User: The target is a DUF4442 domain-containing protein from Sphingobacterium, possibly just one domain of it: MRYSPRALTWLLRFYPPFLFQGIWVKKISPGFKGAEVKIYKTPFNINTNKTLFGGTIFAAADPIFPILIDQYLQKAGFKKTVAWLKSSRIDFKKPGKTSLGYAVQLSDELLAECTQNIRTKGKIVKNLSLEIKDKNDELCAVVHCETYIRDLNFTFPDRNRKVEQ

The starting design is a 68-residue minibinder: DDDDRSRRLFEFFSKDFPFFLSQAQKNGLNPKEALEAFVRFLFDDGFISRDFFRFLLRFVDFVFDDDD

The two are predicted to dock like this:
Amino acid sequence: MRYSPRALTWLLRFYPPFLFQGIWVKKISPGFKGAEVKIYKTPFNINTNKTLFGGTIFAAADPIFPILIDQYLQKAGFKKTVAWLKSSRIDFKKPGKTSLGYAVQLSDELLAECTQNIRTKGKIVKNLSLEIKDKNDELCAVVHCETYIRDLNFTFPDRNRKVEQ
Amino acid sequence: DDDDRSRRLFEFFSKDFPFFLSQAQKNGLNPKEALEAFVRFLFDDGFISRDFFRFLLRFVDFVFDDDD
């Protein structure tokens, strides 16, 4: 389903797994070319040392690259796509003692490559990463995301849209 | 009970939430007002406790104050 950047921001703010875990999307950039996300400490997302739960940190990062690239491609005319993390690794560098946040930007070169790959090969596999920092701008985690997108319409040109694949 | 609550919330989010968001935008609600209305819906329909409802309202106030 296609959304505007503003609508996607609202969707993610309302999304109960984000809302209940204190994950807040501050901004989705025009053209889906970036995002800013905060992770606030709440009574419900800290461990016994009062640092942010690692599962919450991962949950904040999990959907961002698939969603941005998928929405970019849907705006570019790829109407039936699926997107998710194929695999991921998170390196915890220091405890999340304050609120955390990240900002990502997708270069025009990356998005052009994604568009070409989905058009010619029907799928994309891209390794992307983001850095999660505390309010003192100190690095707390690095998330490595093997991002997968597939065009469900990438089959023979005469094939009609069937539910079976 | 709590499993049924989670399932009903998922069904609302997947079926009715896009319509709710569309109506909020049409009616000129700013993002804070729309999210407060959603949190109140969650409480009024029994999805969250009164204490969690109060927490979520305070959280919404906090994040919109911090948003700029």

How does it sit on the target?

Expert: It has three helices but no reliable placement, so none of its residues can be assigned a contact. All the structures and binding effects here are computed from models rather than measured. Each mutant is compared with the parent, the best design so far.

User: What happens with binder Phe59 to Met and Asp66 to Arg?

Expert: Both lie in helix 3, without defined partners. Predicted binding is reduced. The mutant has no settled position either, so contacts cannot explain the drop, and the parent stays.

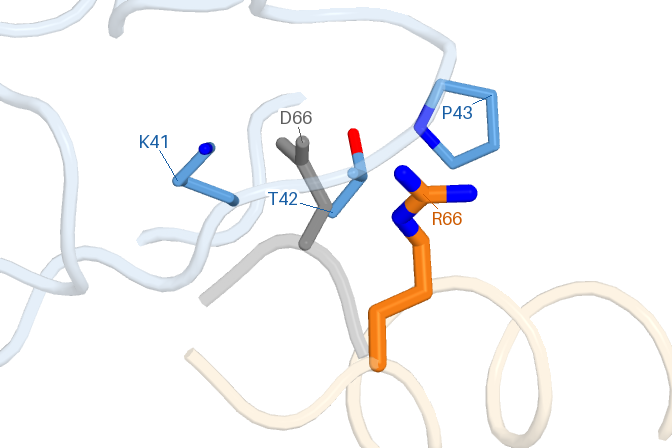
Asp66 to Arg near target Lys41, Thr42 and Pro43, parent overlaid on the mutant's pose, with the old side chain gray, the new orange and target residues blue. Throughout, dashed lines are the polar contacts of just the one model drawn; the discussion ignores those that don't recur across predictions.

User: And Phe17 to Ile, Ala24 to Val, Leu35 to Phe and Asp67 to Phe?

Expert: The first two are in helix 1, Leu35 in helix 2 and Asp67 in the tail, all without known contacts. This mutant is predicted to bind more weakly and is dropped. Its placement remains uncertain, leaving no structural explanation.

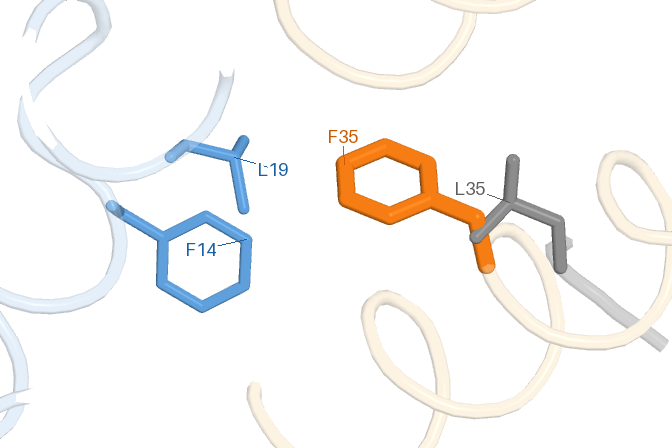
Leu35 to Phe near target Phe14 and Leu19, parent overlaid on the mutant's pose.

User: What about Phe20 to Tyr, Pro31 to Asn and Phe55 to Ile?

Expert: That is one swap per helix, again without established partners. Predicted binding is reduced, so none is kept. No dependable interface emerges to show why.

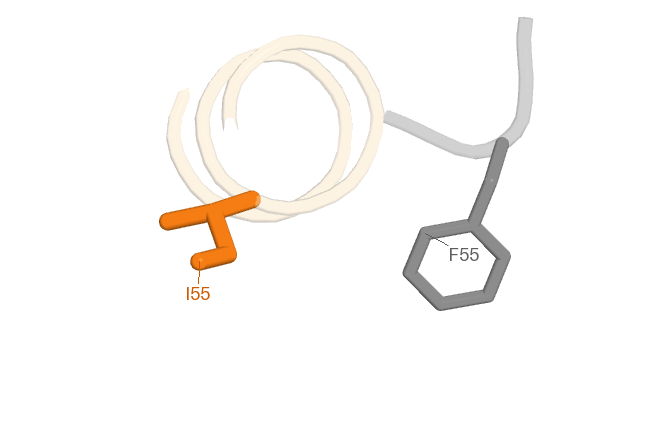
Phe55 to Ile, parent overlaid on the mutant's pose, with no target residue close enough to draw.

User: Pro31 to Leu with Val39 to Met?

Expert: Neither helix 2 residue has an assigned contact. The mutant is predicted to bind more weakly, and the parent stands. These larger hydrophobic side chains leave the position unresolved and the cause unclear.

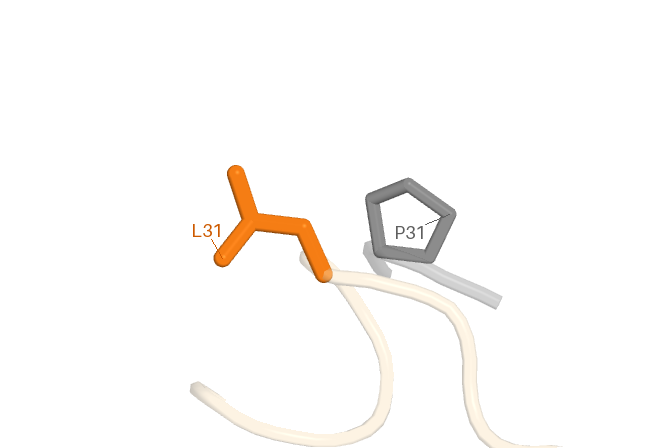
Pro31 to Leu, parent overlaid on the mutant's pose, with no target residue close enough to draw.

User: How about Phe13 to Trp and Phe62 to Met?

Expert: These sit in helices 1 and 3, with no identifiable partners. Predicted binding is improved, and both swaps carry forward. The binder now has a defined position: Trp13 lies against target Leu11, Phe14, Tyr15 and Pro16, while Met62 meets target Tyr40. The broad indole ring plausibly anchors the binder on that hydrophobic patch, though either swap could contribute.

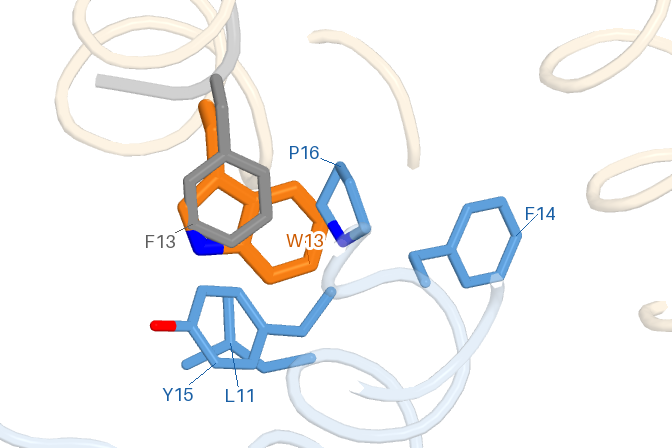
Phe13 to Trp beside target Leu11, Phe14, Tyr15 and Pro16.

User: What if Trp13 goes to Leu and Pro31 to Val?

Expert: Trp13 covers the patch just described, and Pro31 rests on target Trp10. Predicted binding is greatly reduced, so the parent stays. The model can no longer place the binder reliably. Leucine may be too small to replace the indole, but the proline is lost too.

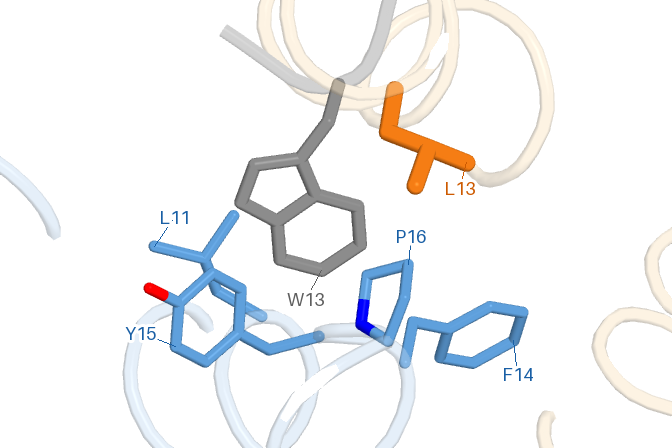
Trp13 to Leu near target Leu11, Phe14, Tyr15 and Pro16, mutant overlaid on the parent's pose.

User: Take Lys15 to Asn, Phe17 to Ala, Leu35 to Phe and Phe38 to Tyr.

Expert: Lys15, in helix 1, has no consistent partner. Phe17 touches target Trp10, Leu11 and Phe14; Leu35, target Phe14 and Trp24; and Phe38, in helix 2, target Phe14. This mutant is predicted to bind more tightly and becomes the parent.

Phe35 spreads across target Trp10, Arg13, Phe14, Leu19 and Trp24. Tyr38 adds target Leu19 and a hydrogen bond to the backbone of target Phe14. Asn15 stays free and Ala17 keeps only target Phe14, while binder Pro18 gains target Tyr3 and Leu11, and binder Leu21 gains target Trp10. Shrinking residue 17 may let its neighbors settle closer. Phe35 also appeared in an earlier rejected mutant, so context probably matters.

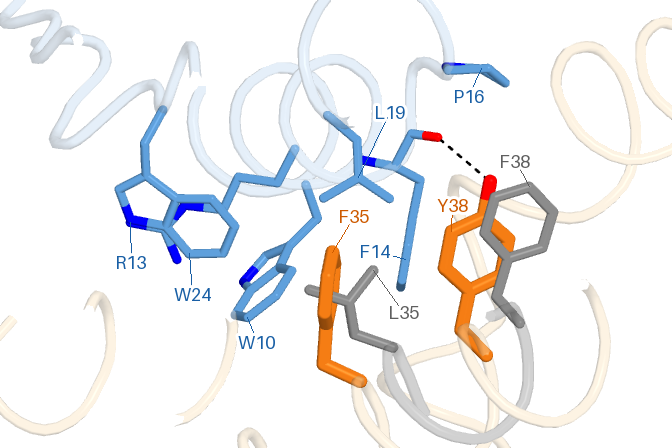
Leu35 to Phe and Phe38 to Tyr among target Trp10, Arg13, Phe14, Pro16, Leu19 and Trp24.

User: What about Phe35 to Leu, Phe52 to Gln and Asp68 to Asn?

Expert: Phe35 has that broad footprint, Phe52 in helix 3 touches target Phe20 and Phe44, and the terminal Asp68 has no regular partner. Predicted binding is reduced, and the parent is retained. Leu35 reaches only target Phe14 and Trp24, Gln52 only target Phe44, and Asn68 nothing consistently. Binder Phe59 gains target Trp24, but Pro18 loses target Tyr3. Giving up aromatic packing is the likely cost.

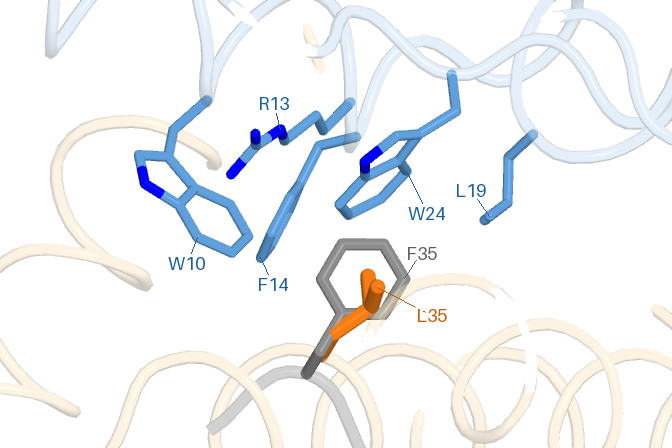
Phe35 to Leu near target Trp10, Arg13, Phe14, Leu19 and Trp24.

User: And Tyr38 to Glu with Phe52 to Met?

Expert: Tyr38 hydrogen-bonds to target Phe14 and lies against it and target Leu19; Phe52 meets target Phe20 and Phe44. The mutant is predicted to bind much more weakly and is discarded. Its placement becomes uncertain. A carboxylate probably suits this oily surface poorly, though both swaps remove a ring.

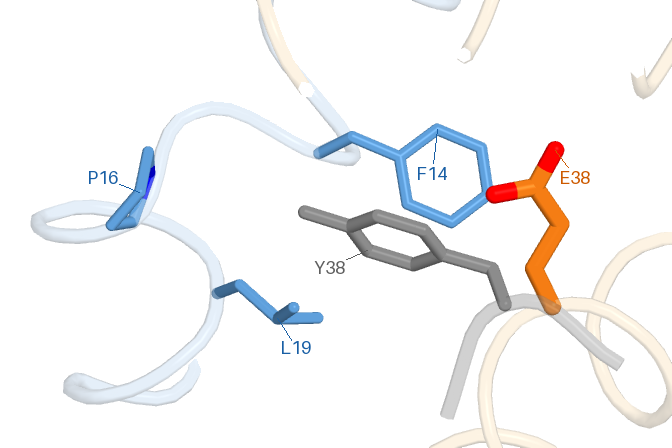
Tyr38 to Glu near target Phe14, Pro16 and Leu19.

User: How do Ala34 to Ile, Phe59 to Tyr and Asp68 to Asn fare?

Expert: Ala34, in helix 2, and Asp68 lack stable contacts, while Phe59 touches target Leu19, Gly22, Tyr40 and Thr42. Predicted binding is improved, and all three are kept. Ile34 reaches target Trp10 and Phe14, Tyr59 retains its partners except target Leu19, and Asn68 meets target Lys26. Binder Phe10 gains target Pro16, though Phe35 loses target Arg13 and Phe14, and Tyr38 loses its hydrogen bond. Isoleucine may fill space that alanine leaves empty, but its share is not isolated.

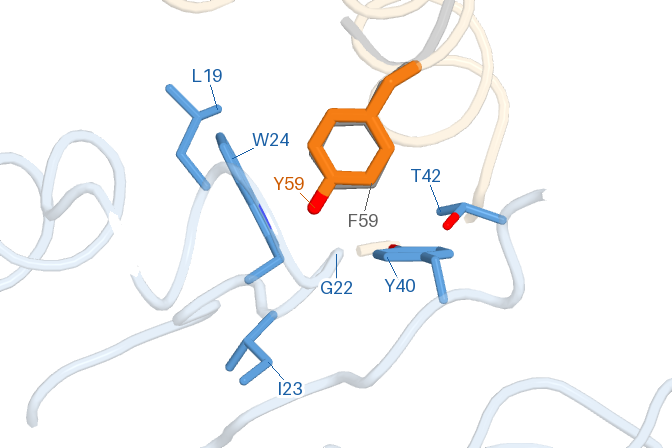
Phe59 to Tyr near target Leu19, Gly22, Ile23, Trp24, Tyr40 and Thr42.

User: Consider Pro18 to Val, Ile34 to Gly, Ile48 to Leu and Phe55 to Leu.

Expert: Pro18 touches target Tyr3 and Leu11; Ile34, target Trp10 and Phe14; the loop residue Ile48, target Phe20; and Phe55, target Thr42, Pro43 and Phe44. Predicted binding is sharply reduced, so the parent stays. No trustworthy arrangement remains. Glycine removes a packing side chain and tends to destabilize helices, making it one suspect among several.

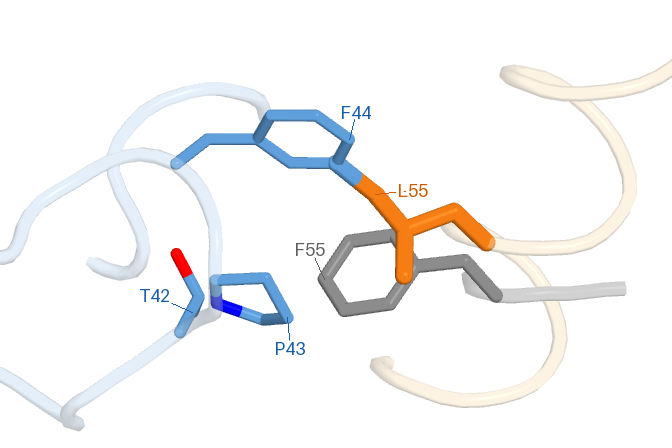
Phe55 to Leu near target Thr42, Pro43 and Phe44.

User: What about Phe10 to Met and Gln25 to Glu?

Expert: Both are in helix 1. Phe10 lies on target Pro16 and Pro17, and Gln25 only grazes target Arg6 and Trp10. The mutant is predicted to bind more tightly and takes over as parent. Met10 contacts target Tyr15 and Pro16, and Glu25 forms a salt bridge with target Arg6. Binder Tyr38 regains its backbone hydrogen bond, and both it and binder Leu56 pick up target Leu19. Charge pairing and methionine's flexible fit could each help.

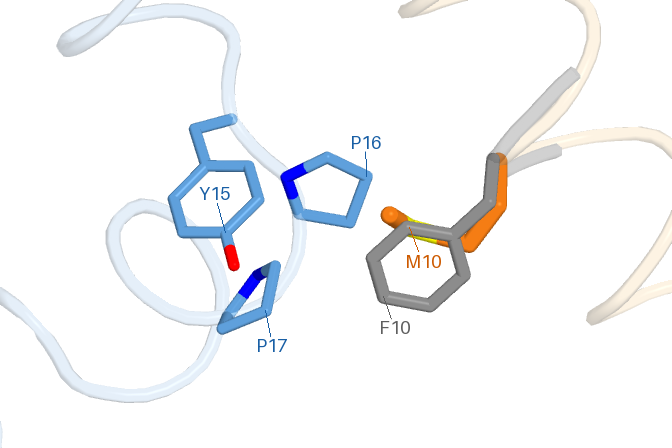
Phe10 to Met beside target Tyr15, Pro16 and Pro17.

User: Glu25 to Trp with Ile34 to Tyr?

Expert: Glu25 pairs with target Arg6, and Ile34 sits against target Trp10 and Phe14. Predicted binding is greatly reduced, and neither swap is kept. The binder's position becomes doubtful. Tryptophan cannot form the salt bridge, and tyrosine may crowd the target's rings.

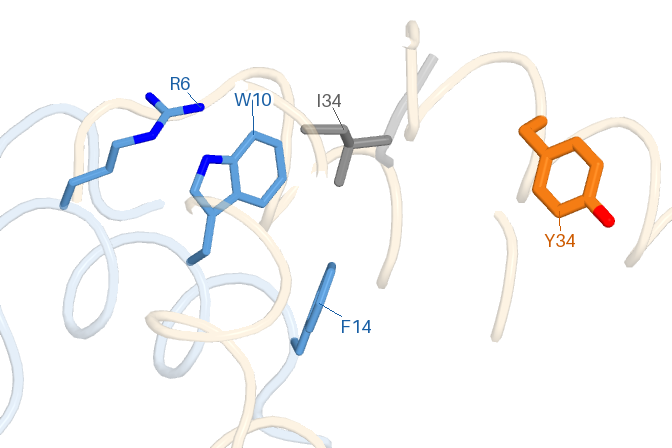
Ile34 to Tyr near target Arg6, Trp10 and Phe14, mutant overlaid on the parent's pose.

User: What does Phe55 to His do alone?

Expert: Phe55 rests on target Thr42, Pro43 and Phe44. Predicted binding is essentially unchanged, and the parent keeps phenylalanine. His55 holds target Thr42 and Phe44 but loses target Pro43, and binder Tyr38 loses its hydrogen bond. A smaller, more polar ring seems adequate here, and that bond appears dispensable.

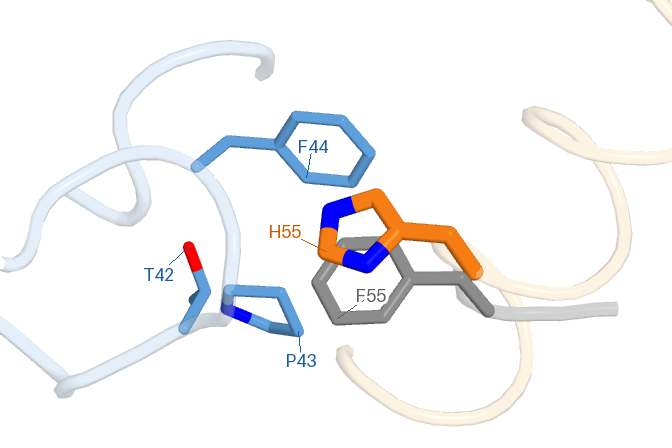
Phe55 to His near target Thr42, Pro43 and Phe44.

User: And Trp13 to Met with Ile34 to Leu?

Expert: Trp13 covers target Leu11, Phe14, Tyr15 and Pro16, and in this parent hydrogen-bonds to the backbone of target Leu11. Ile34 touches target Trp10 and Phe14. This mutant is predicted to bind far more weakly and is set aside. It has no reliable placement. Methionine, like leucine before it, lacks the indole's flat face and NH donor, a likely cause, although the change of shape at 34 may also matter.

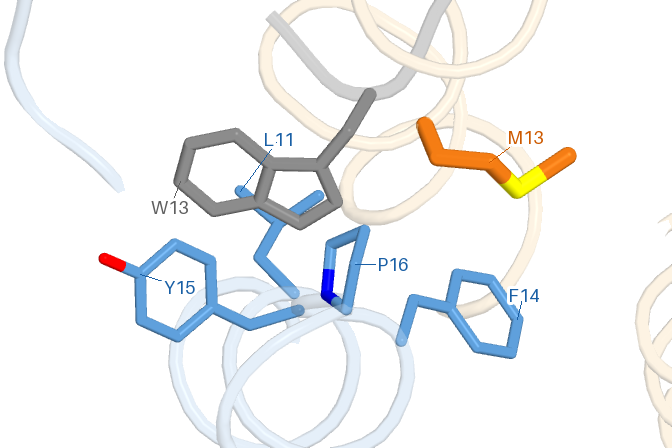
Trp13 to Met near target Leu11, Phe14, Tyr15 and Pro16, mutant overlaid on the parent's pose.

User: What about Pro18 to Leu alone?

Expert: Pro18, within helix 1, touches target Tyr3 and Leu11. Predicted binding is improved, so Leu18 joins the parent. It keeps both partners and adds target Ala7. Its longer reach probably fills this hydrophobic spot better, and replacing proline may steady the helix. Here the gain belongs to a single swap.

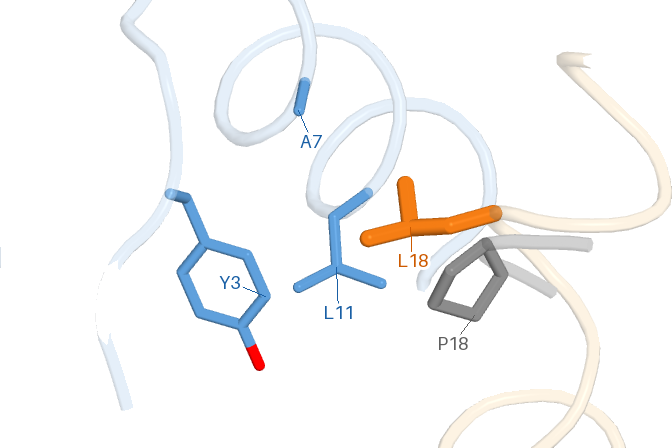
Pro18 to Leu beside target Tyr3, Ala7 and Leu11.

User: How about Glu25 to Lys, Ile34 to Phe and Tyr59 to Ser?

Expert: Glu25 pairs with target Arg6, Ile34 meets target Trp10 and Phe14, and Tyr59 spans target Leu19, Gly22, Tyr40 and Thr42. Predicted binding is much reduced, and the parent stands. The interface is no longer well defined. Lysine may repel the arginine, phenylalanine may be too bulky, and serine gives up a ring; their effects cannot be separated.

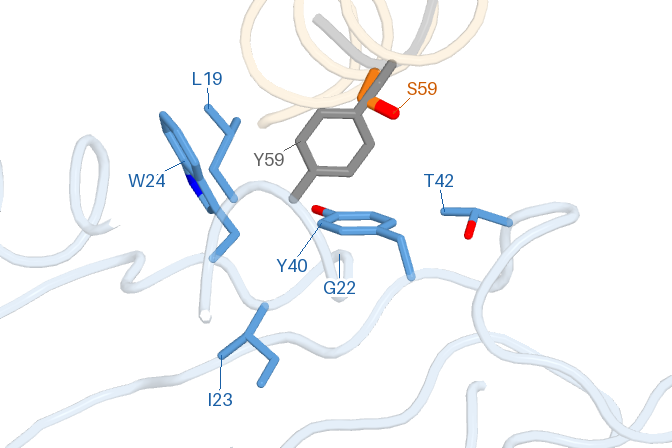
Tyr59 to Ser near target Leu19, Gly22, Trp24, Tyr40 and Thr42, mutant overlaid on the parent's pose.

User: Take Leu18 to Met, Tyr38 to Trp, Met62 to Leu and Asp66 to Glu.

Expert: Leu18 touches target Tyr3, Ala7 and Leu11, and Tyr38 target Phe14 and Leu19. Met62 and Asp66 both contact target Tyr40, the aspartate with a hydrogen bond. The mutant is predicted to bind much more weakly and is dropped. It cannot be positioned with confidence. Each swap roughly preserves the chemistry, which suggests that size and shape matter at one or more of these sites.

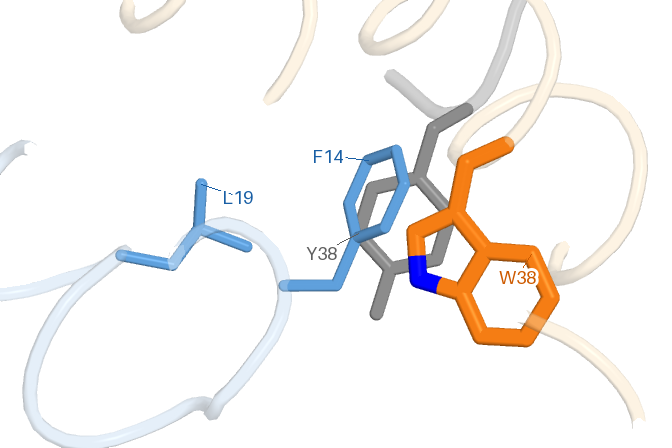
Tyr38 to Trp near target Phe14 and Leu19.

User: And Leu9 to Asp, Met10 to Gly, Tyr38 to Gln and Asp66 to Thr?

Expert: Leu9, in helix 1, touches target Pro16 and Phe20, and Met10 target Tyr15 and Pro16. Tyr38 hydrogen-bonds to target Phe14 and Asp66 to target Tyr40. Predicted binding is greatly reduced, leaving the parent in place. No convincing arrangement survives, probably because so much hydrophobic packing is removed and a charge is put beside nonpolar residues.

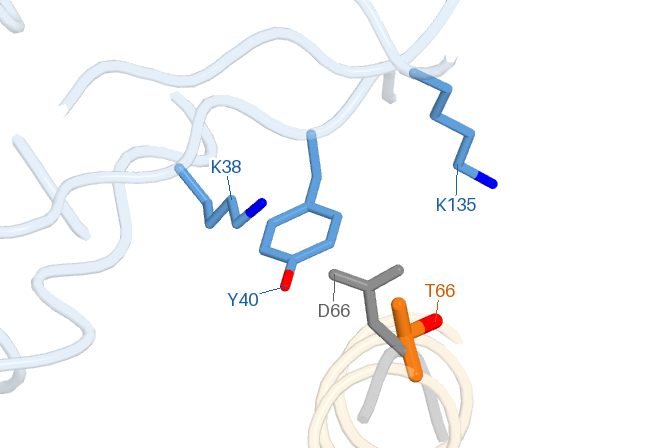
Asp66 to Thr near target Lys38, Tyr40 and Lys135, mutant overlaid on the parent's pose.

User: Which design is best overall?

Expert: The Pro18 to Leu mutant, which has a confidently modelled interface and is predicted to bind far more tightly than the starting design: DDDDRSRRLMEFWSNDALFFLSQAEKNGLNPKEIFEAYVRFLFDDGFISRDFFRFLLRYVDMVFDDDN

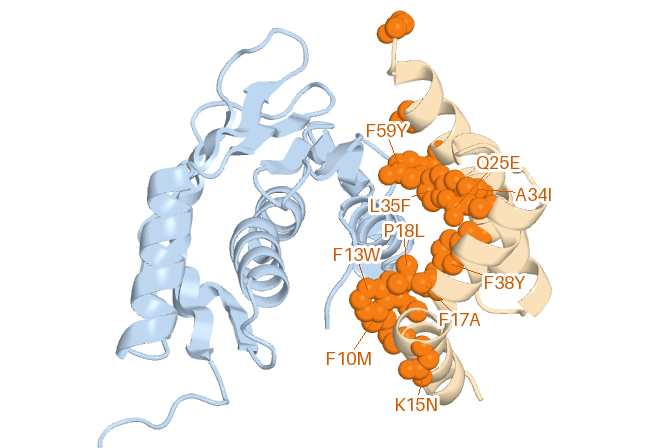
The whole final complex, target pale blue and binder pale orange, with side chains that differ from the start as orange spheres.

User: So what does this target want from a binder?

Expert: The predictions favor broad hydrophobic coverage, with a few polar partners. In binder helix 1, that means tryptophan at 13 across target Leu11, Phe14, Tyr15 and Pro16, nonpolar Leu9 and Met10 beside it, leucine at 18, and an acid at 25 facing target Arg6. In helix 2, they favor isoleucine at 34 and aromatic Phe35 and Tyr38 around target Trp10, Phe14, Leu19 and Trp24. In helix 3, rings at 52 and 55 cover target Phe44, with histidine tolerated at 55, while Tyr59, Met62 and Asp66 gather around target Tyr40.

The predictions argue against shrinking Trp13, replacing Ile34 or Tyr38, removing the acid at 25, and putting glycine or charges into the hydrophobic contacts. Those warnings come from combined swaps, so each is less certain than the predicted gain from Leu18.